# Tuning a minibinder against an Acinetobacter DUF2147 protein

The binder covered a patch of β-strands and flanking loops, rich in lysine and arginine, on a DUF2147 domain-containing protein from Acinetobacter. All structures and binding changes here were computed from predicted interfaces, not measured.

Target sequence: MLSCMFIFGSMLTASPVFAKDITGIWQHIDDKSGNPQATIEIKKEANNTYSGTVINLIKRPGYTPPPNCVNCPAPYTNQPILGMTVLKGLKNIDGTSSYHGGRVIDPLNGQIYDAKMKLNPSGKRLSLRAYMGASILGRNQTWVRIQ

Starting minibinder, 94 residues: GEVTFEAKGKKYILSPSMSVEEAIRFVKKLVSKKEVRVILRYKGEDIDRTFKLTDIEIEAGKDEWQIEFDLEDSKGEDWAVILKSDGNLLFFLL

The predicted pose of the binder on its target:
Amino acid sequence: MLSCMFIFGSMLTASPVFAKDITGIWQHIDDKSGNPQATIEIKKEANNTYSGTVINLIKRPGYTPPPNCVNCPAPYTNQPILGMTVLKGLKNIDGTSSYHGGRVIDPLNGQIYDAKMKLNPSGKRLSLRAYMGASILGRNQTWVRIQ
Amino acid sequence: GEVTFEAKGKKYILSPSMSVEEAIRFVKKLVSKKEVRVILRYKGEDIDRTFKLTDIEIEAGKDEWQIEFDLEDSKGEDWAVILKSDGNLLFFLL
Repeated sequence: MLSCMFIFGSMLTASPVFAKDITGIWQHIDDKSGNPQATIEIKKEANNTYSGTVINLIKRPGYTPPPNCVNCPAPYTNQPILGMTVLKGLKNIDGTSSYHGGRVIDPLNGQIYDAKMKLNPSGKRLSLRAYMGASILGRNQTWVRIQ
Repeated sequence: GEVTFEAKGKKYILSPSMSVEEAIRFVKKLVSKKEVRVILRYKGEDIDRTFKLTDIEIEAGKDEWQIEFDLEDSKGEDWAVILKSDGNLLFFLL
């Protein structure tokens, strides 16, 4: 009967499966080349929303990323891209790996989109869907966790 | 680029020319497979490798789609295959 205690306790207390949180260090993957373009840190804010800040701009042979948000609306106009909070306001949908209600700026073209994200089961891949209003088809981006 | 999946001796060919409806049906055929041989050409290299299929997701609009495959190799490392209806293909280690 003592075997009941150690066996049943261990078997019955198996940890619940949780999706990992989206906090961490991510790389935005260029969908044509498969190469990382930028490194983004996602943090959870005090108001339980998630934000993403550019912490590195990745040079490649034949490409040097522009340093400033030259095509961007206020408050981003001409601001340095490195250190810019480009993703704001994402909220987790409780009990899921989905995040909604966010806003994201593409600092290269200055477009601001509504944003939602889904974390894959392993917690290593984010699908970002960026869209504008109901009449515009969404754009998908892939971010890969490096931390 | 096309991606061929083989499971239990049967081939399933995913083409970017598929309609949204065809792509959805393709996902439904593969969602139950546990192990797949993946055959594709990426960055000038031929890939022919076997993986555990750990997840499939599709995002579909009116006339476009994207399918994402999460794959696990024999060392336990995770890989992704992503094919878009515009023909862009990605294959990389997660």

Each step was made on, and compared with, the best design so far; only improvements were carried forward. Residues belong to the binder unless marked as the target's.

## 1. p.Asp70Ser

Asp70, on strand 5, hydrogen-bonded to target Asn120 and formed a salt bridge with target Arg125. With serine, computed binding fell sharply. The binder could not be placed reliably, suggesting that the carboxylate had anchored it.

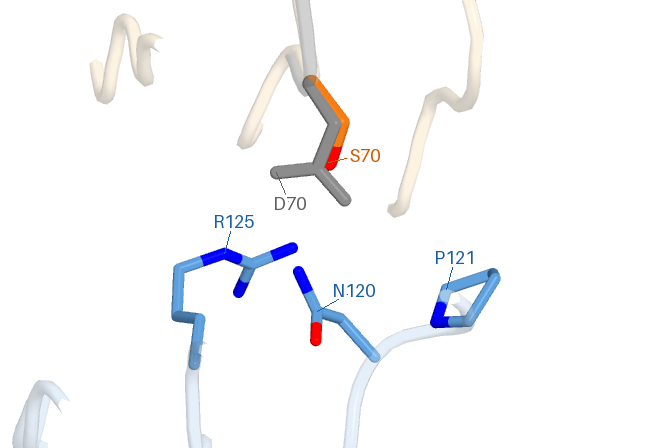
p.Asp70Ser overlaid on the earlier pose near target Asn120 and Arg125, with the old side chain gray, the new orange and target residues blue. These views use one predicted model apiece and draw its polar contacts as dashes; only those that persist from model to model count as bonds in the text.

## 2. p.Asp55Phe and p.Glu59Tyr

On strand 4, Asp55 rested against target Pro121, while Glu59 grazed target Ser127, Arg129 and Asn140. Predicted binding improved, and both changes were kept.

Phe55 stayed on target Pro121, Tyr59 lay against target Ser127 and Arg129, and Gln66 gained a hydrogen bond to target Asn140. Aromatic rings may cover proline and arginine better, though neither change could be credited alone.

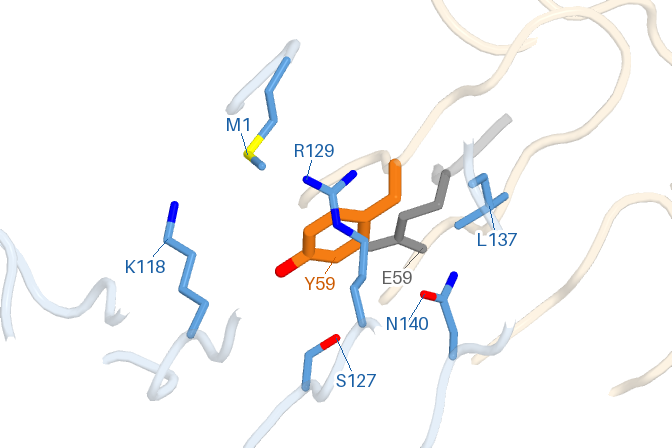
p.Glu59Tyr near target Ser127, Arg129 and Asn140.

## 3. p.Ile58Trp

Ile58, on strand 4, had no consistent target contact. Predicted binding was essentially unchanged. Tryptophan found no partner either, although the binder shifted and Glu57 left target Lys118 for target Arg125 and Ser127.

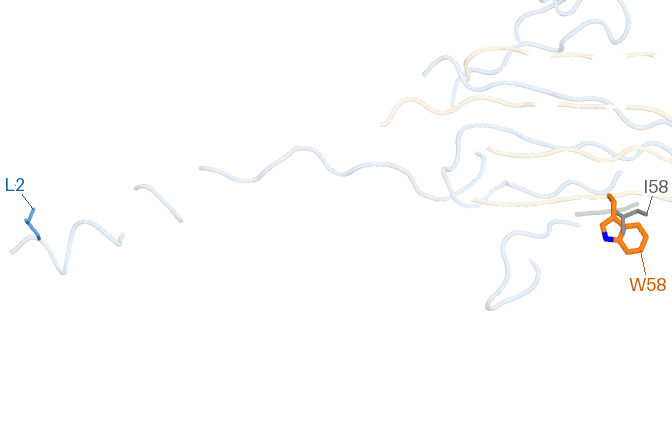
p.Ile58Trp with target Leu2.

## 4. p.Val31Met and p.Glu64Trp

Val31, in helix 1, lay off the interface; loop residue Glu64 touched target Leu137. Computed binding stayed about level. Met31 remained uninvolved, and Trp64 met target Arg129. Gains and losses elsewhere, including the loss of Gln66's hydrogen bond, may have cancelled out.

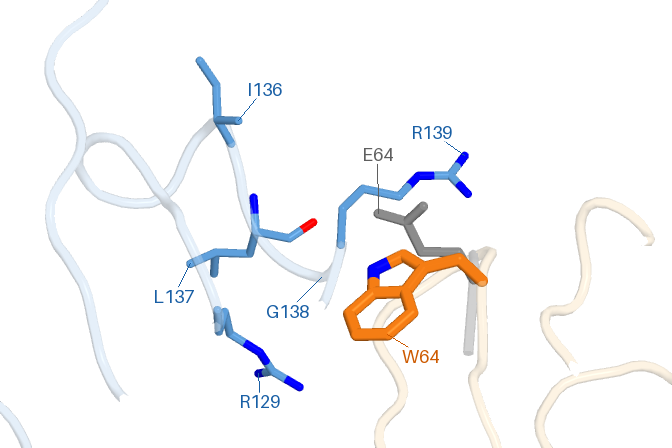
p.Glu64Trp near target Arg129 and Leu137.

## 5. p.Glu64Leu and p.Glu68Gln

Glu64 touched target Leu137, while Glu68, on strand 5, paired with target Arg125 and hydrogen-bonded to target Ser127. The modelled interaction held steady. Leu64 made no lasting contact, and Gln68 merely leaned on target Arg125. Glu57 took over the salt bridge, perhaps compensating.

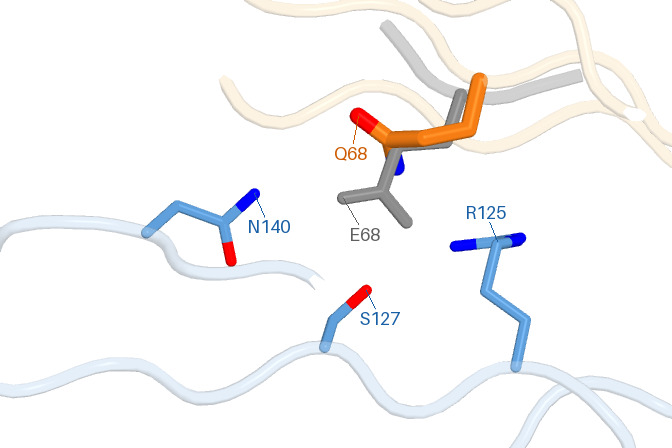
p.Glu68Gln near target Arg125 and Ser127.

## 6. p.Glu68Ala

Alanine removed the same carboxylate that engaged target Arg125 and Ser127, along with most of the side chain. The result was a predicted gain, and the change was retained.

Ala68 only brushed target Arg125, and the binder shifted. Glu57 traded target Lys118 for target Arg125 and Ser127, Tyr59 hydrogen-bonded to target Arg129, and Gln66 lost its hydrogen bond. Since glutamine had also removed the charge, without evident benefit, the extra room probably mattered.

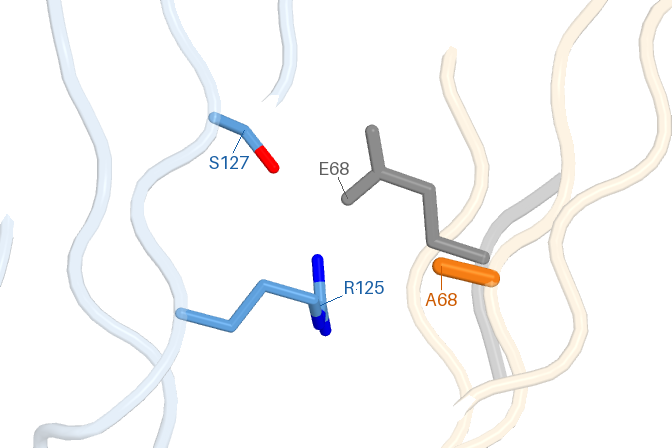
p.Glu68Ala beside target Arg125 and Ser127.

## 7. p.Asn88Trp

Asn88, on strand 7, lay against target Lys32. Tryptophan made little difference to computed binding. It touched the same lysine, its larger surface apparently adding nothing useful.

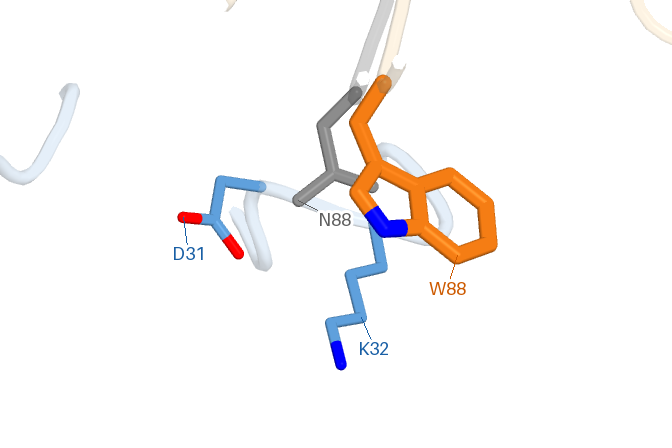
p.Asn88Trp near target Asp31 and Lys32.

## 8. p.Lys62Tyr

Lys62 occupied a loop without a regular target partner. Predicted binding remained similar. Tyr62 skimmed target Ile136, probably too lightly to matter.

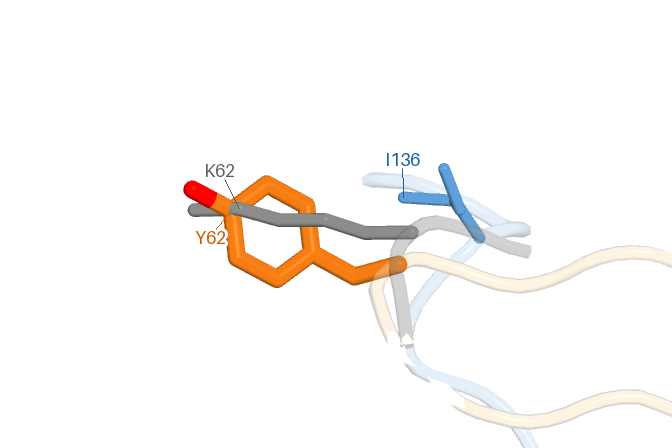
p.Lys62Tyr with target Ile136.

## 9. p.Phe92Leu

Phe92, on strand 7, pressed against target Val144. The modelled interaction got stronger, so leucine joined the best design so far.

Leu92 lightly touched target Ile29, Gly34, Thr142 and Val144, while neighbouring Leu90 now reached target Ile29. A smaller hydrophobic side chain may have let the strand fit more closely.

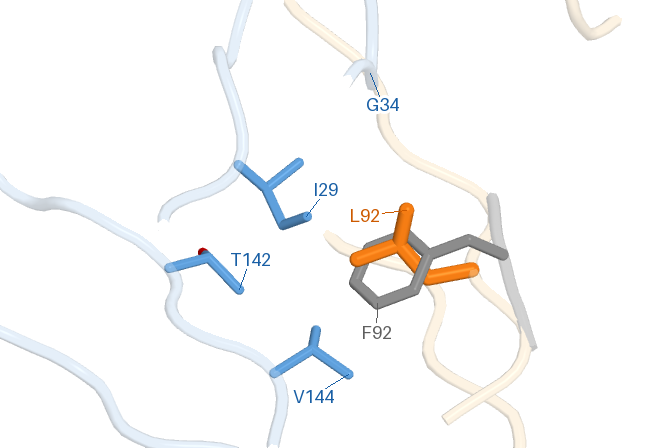
p.Phe92Leu among target Ile29, Gly34, Thr142 and Val144.

## 10. p.Tyr59Arg

Tyr59 lay across target Arg129 and Asn140, hydrogen-bonding to the former. Computed binding went down. Arg59 made only glancing contacts, and Glu64 lost a salt bridge to target Arg129. A positive charge near target Lys118 and Arg129 was probably a poor substitute for the ring.

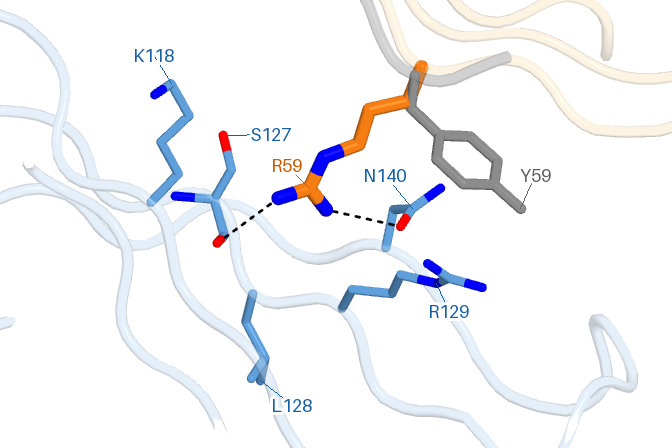
p.Tyr59Arg near target Lys118, Arg129 and Asn140.

## 11. p.Gly61Ser

Loop residue Gly61 made no persistent contact with the target. There was no appreciable predicted gain or loss, presumably because serine made none either.

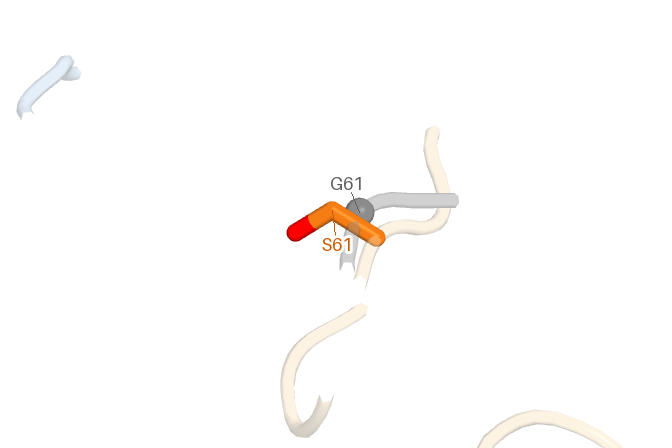
p.Gly61Ser, with no target residue close enough to draw.

## 12. p.Asp78Tyr and p.Leu92Tyr

Asp78, on strand 6, formed a salt bridge with target Lys124; Leu92 sat lightly on the patch around target Val144. Predicted binding was greatly reduced.

Tyr78 touched target Ser122 instead, Tyr92 met target Val144, and Leu90 lost target Ile29. The missing charge pair, renewed bulk at position 92, or both could have been responsible.

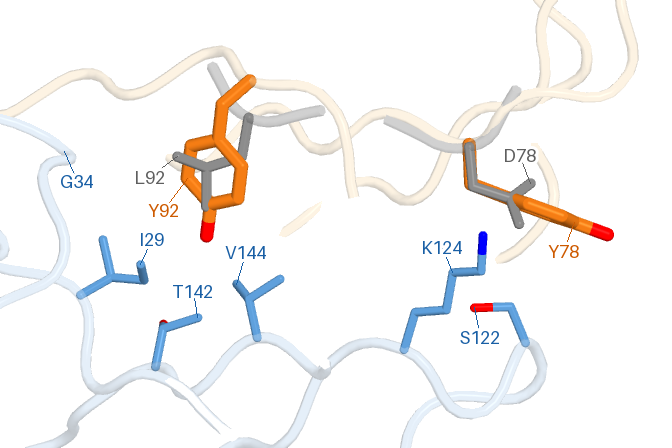
p.Asp78Tyr and p.Leu92Tyr with target Ser122, Lys124 and Val144.

## 13. p.Ile82His

Ile82, on strand 6, rested on target Thr142. With histidine, the modelled interaction got weaker. His82 hydrogen-bonded to that threonine, but Leu90 lost target Ile29. The polar bond apparently did not repay the lost hydrophobic packing.

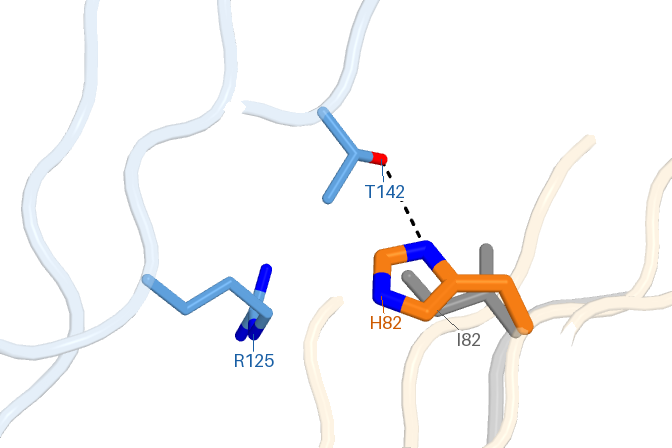
p.Ile82His near target Arg125 and Thr142.

## 14. p.Asp70Tyr

Asp70 still held target Asn120 and Arg125. A large predicted loss followed its replacement. The binder adopted a different pose, with Tyr70 against target Asn140, probably because a bulky neutral ring could not reproduce the aspartate's interactions.

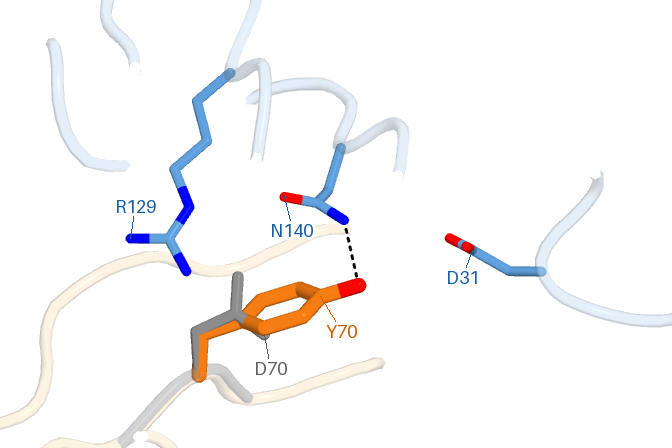
p.Asp70Tyr near target Asp31, Arg129 and Asn140, with the old binder overlaid on the new pose.

## 15. p.Lys43Arg and p.Asn88Ser

Loop residue Lys43 hydrogen-bonded to the backbone of target Ser33, and Asn88 touched target Lys32. Computed binding hardly moved. Arg43 kept that bond, touched target Gly34 and hydrogen-bonded to target Asn35, while Ser88 met target Asp31. The contacts did not explain the lack of benefit.

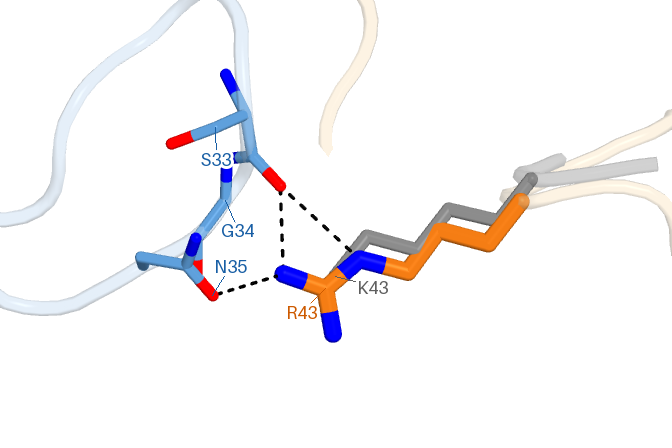
p.Lys43Arg beside target Ser33, Gly34 and Asn35.

## 16. p.Lys43Leu and p.Asp70Trp

Lys43 engaged the backbone of target Ser33, and Asp70 engaged target Asn120 and Arg125. The modelled interaction became far weaker, and no dependable pose emerged. Losing Asp70 was the likely cause, given steps 1 and 14, although Leu43 may have contributed.

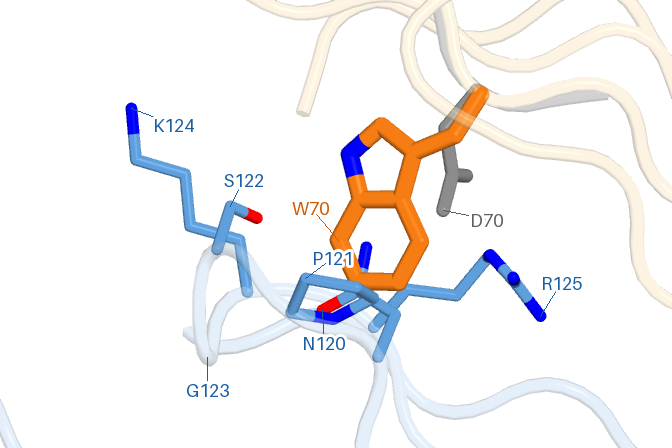
p.Asp70Trp overlaid on the earlier pose near target Asn120 and Arg125.

## 17. p.Tyr59Trp and p.Glu64Ser

Tyr59 contacted target Arg129 and Asn140, and Glu64 formed a salt bridge with that arginine. Predicted binding was about the same. Trp59 spread over target Lys116, Lys118, Ser127, Arg129 and Asn140, Ser64 had no stable partner, and Lys62 gained a backbone hydrogen bond to target Ile136. These additions may have offset the lost salt bridge.

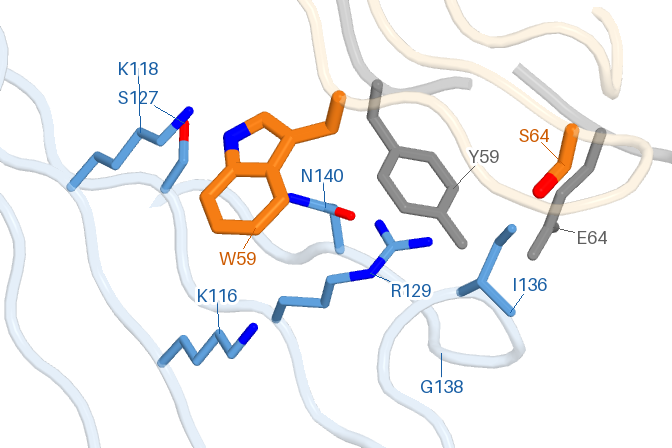
p.Tyr59Trp and p.Glu64Ser with target Lys118, Arg129 and Asn140.

## What this target wants from a binder

The best design overall came from step 9 and carried p.Asp55Phe, p.Glu59Tyr, p.Glu68Ala and p.Phe92Leu. Its interface was confidently modelled, and its predicted binding was far stronger than the starting design's.

Final sequence: GEVTFEAKGKKYILSPSMSVEEAIRFVKKLVSKKEVRVILRYKGEDIDRTFKLTFIEIYAGKDEWQIAFDLEDSKGEDWAVILKSDGNLLFLLL

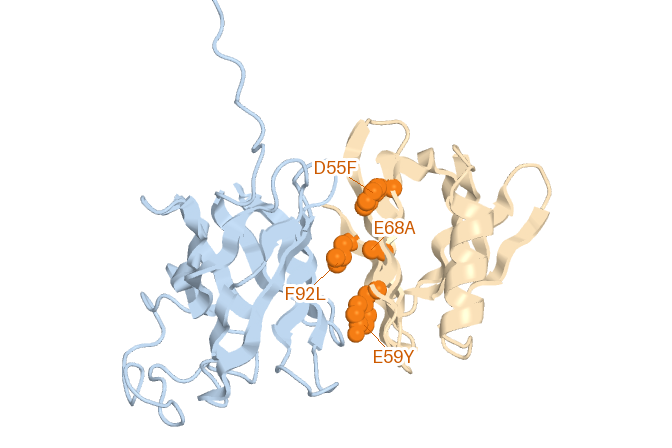
The final complex, with the target pale blue, the binder pale orange and side chains differing from the start as orange spheres.

The predictions favor acidic side chains facing the target's basic residues, above all Asp70 against target Asn120 and Arg125. In the final model, Glu57, Glu64 and Asp78 also paired with target Arg125, Arg129 and Lys124, respectively. Position 68 was an exception, where a small alanine did better than glutamate.

They also favor aromatic rings at binder positions 55 and 59, introduced together, over target Pro121 and Arg129, and medium-sized aliphatic side chains at 82 and 92, near target Thr142 and Val144. They argue against replacing Asp70, placing arginine at 59 or histidine at 82, and combining tyrosines at 78 and 92. Extra bulk at 58, 62 or 88 offered no predicted advantage.